Mutating a minibinder against an Actinomycetes thioesterase

The target is a thioesterase from Actinomycetes: MFEADSPWIRRAAREKPALRLICVPYGGGGASIFHSLAGFMPESIEVVALQLPGREDRSGEAPPTSLRRLVHTCAIALGPYCAMPFAFYGHCAGALLAFELAHQINARFGARPAHFIAAAQHAPHVPPTSLLLRELPDDVLLDTVRQRGGLPDAVAENTELTAFLLPLLQSDFKLWRQYDYVPKKPMQCPVTALHGAGDDVTEASSIKAWQEHTSADFAYHEVAGGHYFINEMTVDTARLISRRLTLG

The starting binder is this 70-residue design: SKSRKILKKIFKEIKKSDDLKELVELISEAIKLLRKVKLDEKESKKNKKEISKFVGKLFYLFYSRVAEQQ

Structure prediction before any mutation:
């Protein structure tokens, strides 16, 4: 399915793609969460998913502990993939990483994304909720992620699997508590903000605030599913994404 | 290797299972094996890399099977 071009890259290779969609997962998630999205994309769109340390086939590595270093390393790893038209899809915390990457890649290589998709995440300048500012006990964190659709019940109830996942979840949440928004010039590409209809974590106003981060077209769309709707990707949502990427 | 044989068996079981609880137990076993291999100082870097690559295949298969159950 995905090809591992490097430790950091999982690519759903297309023969002659016109656009690369760089996909950045939510906290605790790996590149495989983009499996369904990649399958729905037309032949013209090649998904390039980031695989961060500490998860899935990188589960023997320490998870990231420095956001600044993570942005730096990912930008370098993505450099070869920005030589043709590319766009970003970031889910939840992945939207913040993608935002920082878009600016870092522009600063390093002069490359700009053709489109930026922010899914299930408040705009970077909107203050985080109090829950995101606090370290939670393992059972509370697990239950919170489970209730929001981030883990199937069977996964959350398996003691051995959660023993491997909880340190990763704690580490990723701790990482994102470090996020300190620094004002930047608006992106010069269209921005599409996606909000799950069942998402009780993010307010529509906070997601619509992504409009402040583009000098081009902005669109807000409500889609089927909850906060982690990427895990239950529908044909309709995937078609919306591909239409935004190809027709604007 | 013994680890590869175990992972090949897990792959076959994930392909045929229709039970989400069983799928979760199978992928949990694969993660456990990977961590054991990664922490084994006597294990070659080549084998560690090959086992990691195989576990990656198992994760993509696992999520495909989970999606079919929903």
């Amino acid at each position: 399915m995905f090809e591992a071009d490097s430790p950091w890259i999982r690519r759903a290779a297309r023969e002659k793609p016109a656009l690369r969609l760089i996909c950045v997962p939510y906290g605790g998630g790996g590149a495989s969460i983009f499996h369904s999205l990649a399958g729905f994309m037309p032949e013209s769109i090649e998904v390039v998913a980031l695989q961060l340390p500490g998860r899935e086939d990188r589960s023997g590595e320490a998870p990231p502990t420095s956001l600044r270093r993570l942005v730096h390393t990912c930008a370098i790893a993505l450099g070869p993939y920005c030589a043709m038209p590319f766009a970003f899809y970031g889910h939840c915390a992945g939207a913040l990483l993608a935002f920082e990457l878009a600016h870092q890649i522009n600063a390093r290589f002069g490359a700009r994304p053709a489109h930026f998709i922010a899914a299930a995440q408040h705009a970077p300048h909107v203050p985080p909720t109090s829950l995101l500012l606090r370290e939670l006990p393992d059972d509370v964190l697990l239950d919170t992620v489970r209730q929001r659709g981030g883990l199937p019940d069977a996964v959350a109830e398996n003691t051995e699997l959660t023993a491997f996942l909880l340190p990763l979840l704690q580490s990723d949440f701790k990482l994102w508590r470090q996020y300190d928004y620094v004002p930047k010039k608006p992106m010069q590409c269209p921005v599409t903000a996606l909000h799950g209809a069942g998402d009780d974590v993010t307010e529509a106003s906070s997601i619509k605030a992504w409009q402040e981060h583009t000098s081009a077209d902005f669109a807000y769309h409500e889609v089927a599913g909850g906060h982690y709707f990427i895990n239950e990707m529908t044909v309709d949502t995937a078609r919306l994404i591909s239409r935004r990427l190809t027709l604007g | 290797s013994k680890s590869r044989k175990i992972l090949k068996k897990i792959f076959k079981e994930i392909k045929k299972s229709d039970d989400l609880k069983e799928l979760v137990e199978l992928i949990s076993e694969a993660i456990k094996l990977l961590r054991k291999v990664k922490l084994d100082e006597k294990e070659s870097k080549k084998n560690k890399k090959e086992i990691s690559k195989f576990v990656g295949k198992l994760f993509y298969l696992f999520y495909s099977r989970v999606a079919e159950q929903q």

Every structure described here, and every gain, loss or unchanged result, is a computational estimate rather than a measurement.

Round 1 makes p.Val24Tyr, which is predicted to weaken binding. Val24, on the binder's second helix, packs against the target's Ala154, Val155 and Asn158. The tyrosine variant has no reliable pose, but a large ring may simply not fit where the compact valine sits.

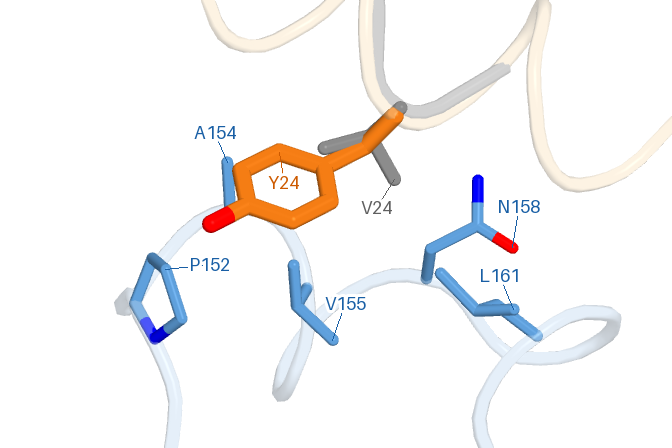
The p.Val24Tyr variant laid onto the earlier pose, with the old side chain gray, the new one orange and target residues, including Ala154, Val155 and Asn158, blue. Throughout, dashed lines are the polar contacts of just the one model drawn; only those that persist from model to model count as bonds in the text.

Round 2 tries p.Val24Leu/p.Gly56Lys, and predicted affinity falls sharply, again without a dependable pose. Gly56, on the binder's third helix, only grazes the target's Asp57. Both replacements add bulk, so either could crowd the interface.

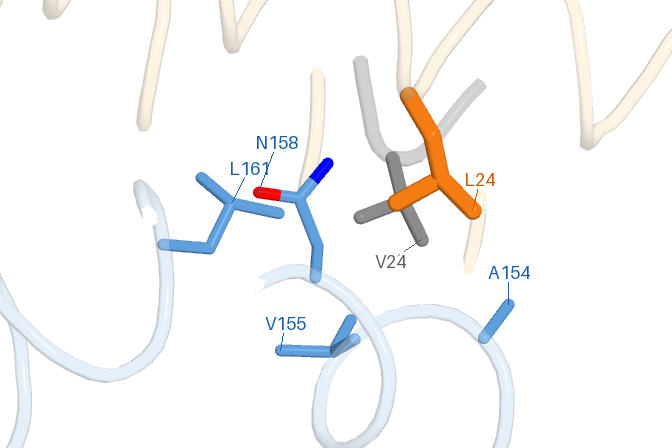
Position 24 in p.Val24Leu, beside target Ala154, Val155, Asn158 and Leu161.

In round 3, p.Phe59Tyr leaves predicted affinity about the same. The binder's Phe59 rests on target Glu56, and tyrosine also reaches target Phe164 and Leu165. Meanwhile, binder Tyr60 loses touch with target Phe2, which may offset the gain. The starting binder remains the working design.

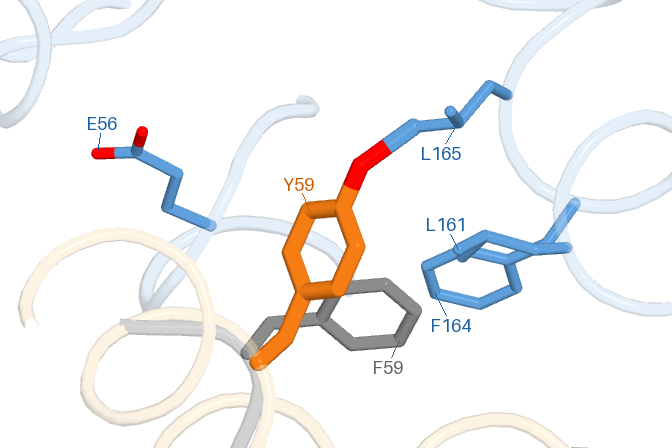
Target Glu56, Phe164 and Leu165 around p.Phe59Tyr, with the old binder laid onto the new pose.

Round 4 combines p.Phe11Lys/p.Ser52Glu/p.Phe54Met/p.Ser64Thr and is computed to be roughly neutral. Binder positions 11 and 54 make no lasting target contact before or after. Where the serines hardly reach the target, Glu52 hydrogen-bonds with target Ser59 through the backbone and packs on Phe164, and Thr64 meets target His35. The pose shifts, however, gaining contacts at target Glu160 and Leu161 while losing others at Val155, Glu56 and Phe2. None of these mutations is kept.

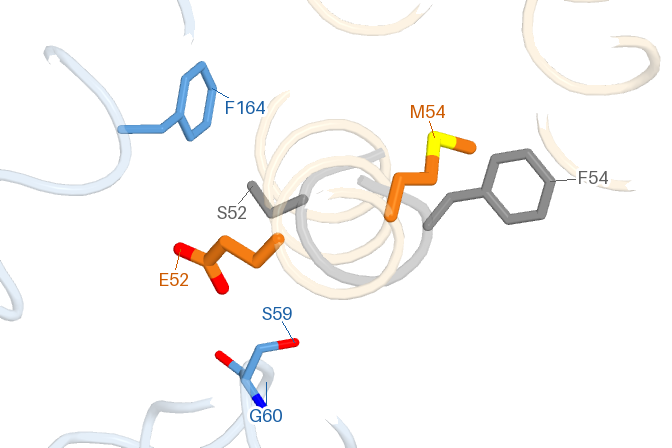
The p.Ser52Glu/p.Phe54Met sites with target Ser59, Gly60 and Phe164, the old binder laid onto the new pose.

Round 5 brings p.Ser64Leu, and predicted affinity rises substantially. Ser64, on the third helix, merely brushes target His35, whereas leucine packs against both His35 and Ser32. The binder's Ala67 and Glu68 also settle onto His35, and its Tyr60 trades target Ser32 for Asp57. The larger nonpolar side chain probably covers surface that serine leaves open, seating this end of the helix. Leu64 enters the working design.

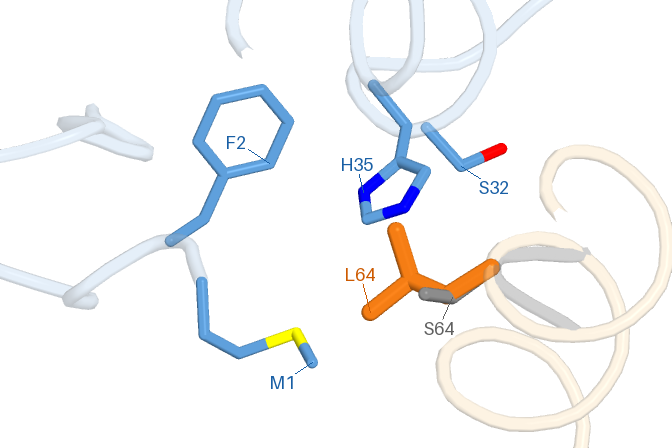
Target Phe2, Ser32 and His35 around p.Ser64Leu, with the old binder laid onto the new pose.

With p.Val24Asn/p.Ala67Asp in round 6, predicted affinity decreases. The binder's Asn24 hydrogen-bonds to target Asn158 and the backbone of Ala154, but gives up valine's packing on Ala154 and Leu161. Binder Ile27 loses Leu161 too. Asp67 exchanges alanine's contact with target His35 for a hydrogen bond to Ser36. Polar groups must shed water to pair up, so the new bonds may not repay the lost packing.

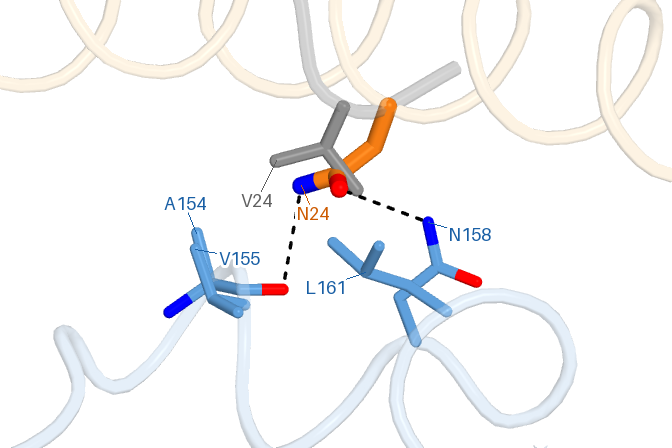
The p.Val24Asn site against target Ala154, Val155, Asn158 and Leu161.

Round 7, p.Leu34Ala/p.Lys57Asp/p.Val66Ile/p.Ala67Pro, is computed to be strongly unfavorable. Binder positions 34, 57 and 66 touch the target only lightly to begin with. Pro67 no longer packs on target His35 as alanine does, and the binder's Glu68 loses that contact as well. Proline disrupts helices and is a plausible culprit, though shrinking Leu34 could also loosen the binder's fold.

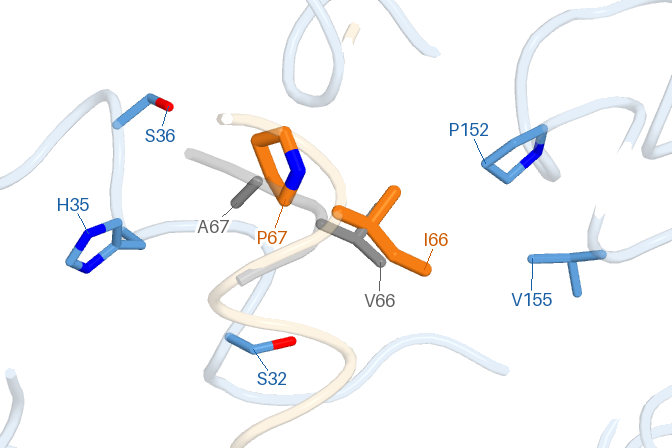
The p.Val66Ile/p.Ala67Pro sites, with target His35, Ser36, Pro152 and Val155.

In round 8, p.Val24Pro/p.Ser28Asp is predicted to weaken binding greatly, and no trustworthy pose emerges. Proline removes valine's packing side chain and may distort the second helix. Aspartate puts a negative charge where binder Ser28 skims target Asn158 and the acidic Glu160. Either could be responsible.

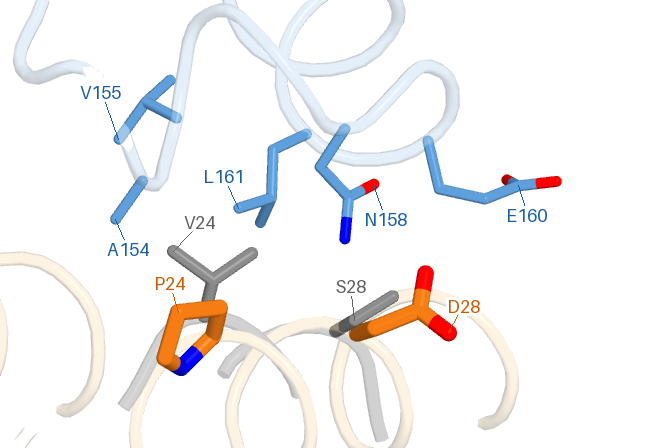
Both sites of p.Val24Pro/p.Ser28Asp, with target Ala154, Asn158, Glu160 and Leu161.

Round 9 introduces p.Ser52Glu/p.Tyr60Phe, which is predicted to strengthen binding considerably. Glu52 packs on target Gly60, which serine scarcely reaches. The binder's Phe60 keeps tyrosine's contacts with target Phe2, Arg10, Glu56 and Asp57 and adds Ser32, while Leu64 gains Phe2. Dropping the hydroxyl may let the ring sit more snugly. The credit cannot be divided, although Glu52 also appears in the neutral round 4. Both mutations carry forward.

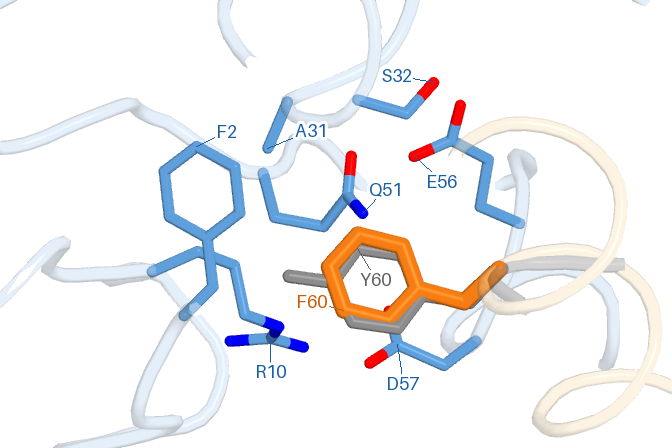
The p.Tyr60Phe site among target Phe2, Arg10, Ser32, Glu56 and Asp57.

Predicted affinity holds steady in round 10, with p.Ser28Ala. Alanine packs on target Glu160, which serine only skims, and binder Ile31 picks up the same residue. These extra contacts seem to be worth little, and the working design keeps Ser28.

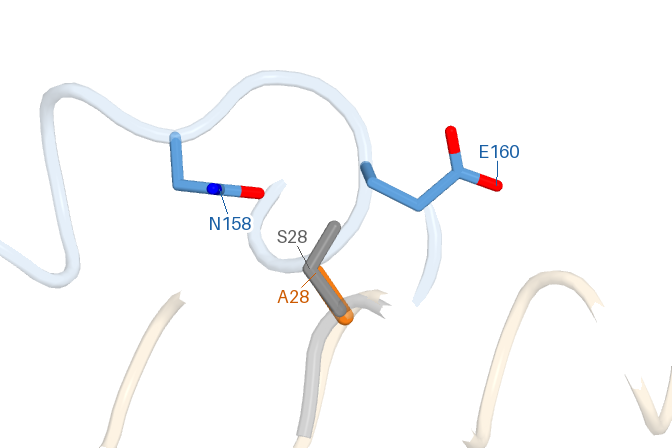
The p.Ser28Ala site next to target Asn158 and Glu160.

Round 11 applies p.Lys32Gln/p.Arg35Gly/p.Glu52Val/p.Ala67Val, and predicted affinity falls steeply. In the working design, Lys32 packs on target Glu160 and Arg35 forms a salt bridge with it, while Glu52 and Ala67 rest on target Gly60 and His35. The variant's pose is too uncertain to interpret. It removes two positive charges near Glu160 and puts glycine and valine, both less suited to helices, into helical positions, so several causes are possible.

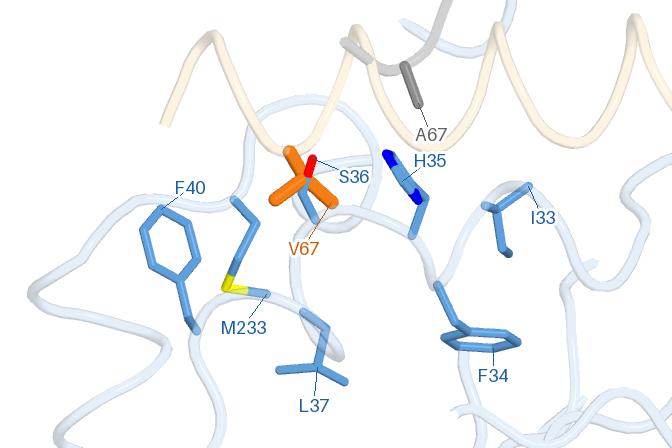
The p.Ala67Val site near target His35 and Ser36, with the variant laid onto the earlier pose.

For p.Ile27Arg/p.Ser28Gly/p.Leu64Met/p.Glu68Phe in round 12, predicted affinity decreases markedly, with no convincing pose. Arginine brings a charge to where binder Ile27 packs on the nonpolar target Leu161, and Gly28 may loosen the helix. Methionine replaces the leucine lying on target Phe2, Ser32 and His35, and phenylalanine cannot make Glu68's side-chain hydrogen bonds, which may cost the link to His35. No single mutation can be blamed.

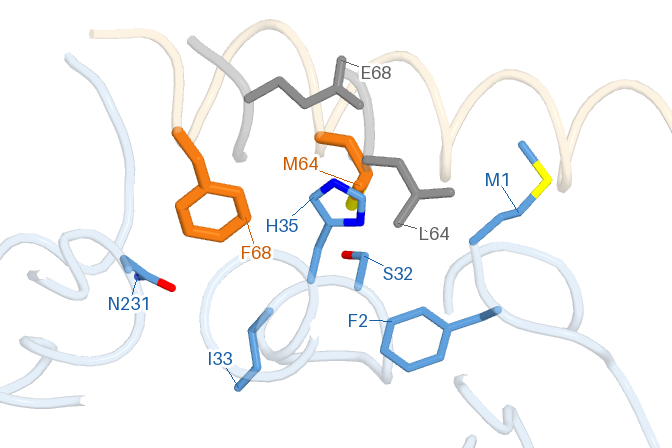
The p.Leu64Met/p.Glu68Phe sites, with target Phe2, Ser32, His35 and Asn231.

Round 13 tests p.Leu20Tyr/p.Lys32Leu and is computed to be unfavorable. Tyr20 keeps leucine's contact with target Ala154 and adds Pro152, while Leu32 still packs on target Glu160. The contacts alone do not explain the decline, though losing a positive charge beside that glutamate may contribute.

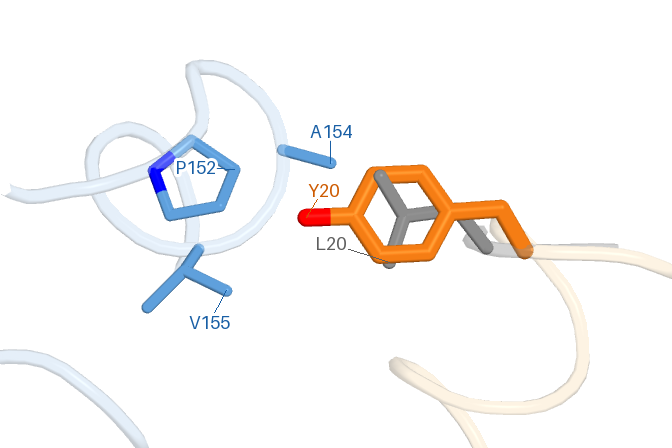
The p.Leu20Tyr site by target Pro152, Ala154 and Val155.

Round 14, p.Leu20Ile/p.Phe54Met/p.Phe60Leu/p.Tyr63Met, has little effect on predicted affinity. Ile20 still meets target Ala154, and position 54 stays out of contact. Leu60 retains only target Glu56 and Asp57, and Met63 largely loses tyrosine's packing on target Glu56 and Leu165. New contacts from binder Val24, Ile31 and Phe59 to target Leu161, Glu160 and Leu165, respectively, may compensate. The working design stays as it is.

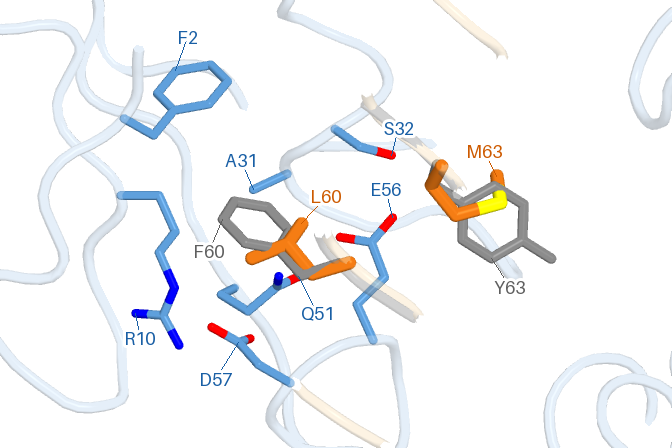
The p.Phe60Leu/p.Tyr63Met sites, with target Phe2, Arg10, Ser32, Glu56 and Asp57.

In round 15, p.Leu20Val/p.Arg35Lys/p.Lys57Asp/p.Tyr63Asn is predicted to strengthen binding. Asn63 replaces tyrosine's packing with a hydrogen bond to target Glu56, while binder Phe59 gains target Leu165 and Val24 gains Leu161. The other changes look unhelpful: Val20 hardly reaches target Ala154, Lys35 loses arginine's salt bridge to Glu160, and the binder's Asp57 sits near the like-charged target Asp57. The new hydrogen bond and packing may outweigh these costs, but no mutation is isolated. All four are kept.

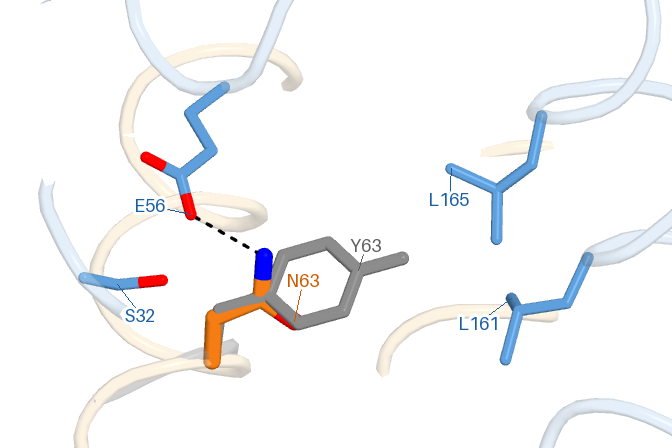
The p.Tyr63Asn site, with target Ser32, Glu56, Leu161 and Leu165.

This is the best design overall, with a confidently modelled interface and a predicted affinity far above that of the start: SKSRKILKKIFKEIKKSDDVKELVELISEAIKLLKKVKLDEKESKKNKKEIEKFVGDLFFLFNLRVAEQQ

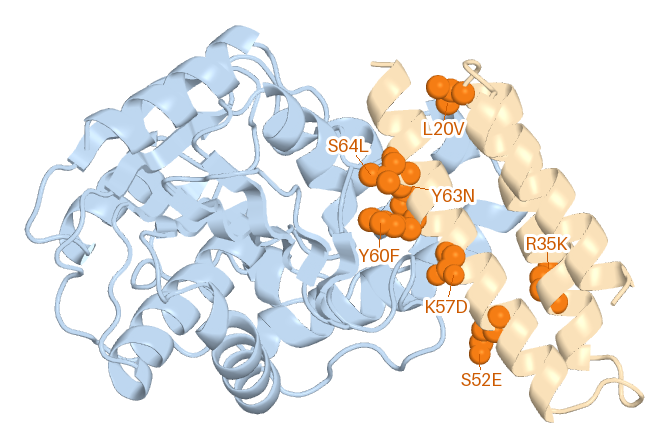
The final complex, with the target pale blue, the binder pale orange and side chains that differ from the start as orange spheres.

The predictions favor a binder that covers two target patches with well-fitted nonpolar side chains. On the patch around target Phe2, Ser32 and His35, binder Leu64 has the clearest support. Beside it, Phe60 spans target Phe2, Arg10, Ala31, Ser32, Glu56 and Asp57, though leucine is tolerated there alongside other changes. A small Ala67 and a hydrogen-bonding Glu68 complete the contact with His35. On the patch around target Val155, Leu161, Phe164 and Leu165, the predictions favor a compact Val24, with aliphatic Ile27 and Ile31 and aromatic Phe59 and Phe62 supplying further packing.

Polar binder residues finish the interface: Asn63 at target Glu56, Glu52 at Gly60 and Lys32 at Glu160, with Gly56 making a backbone hydrogen bond to target Asp57. The predictions argue against a bulky ring at position 24. With less certainty, since these mutations come in groups, they also disfavor trading packing for hydrogen bonds at positions 24 and 67, putting proline or new glycines in the helices, and removing positive charge near target Glu160.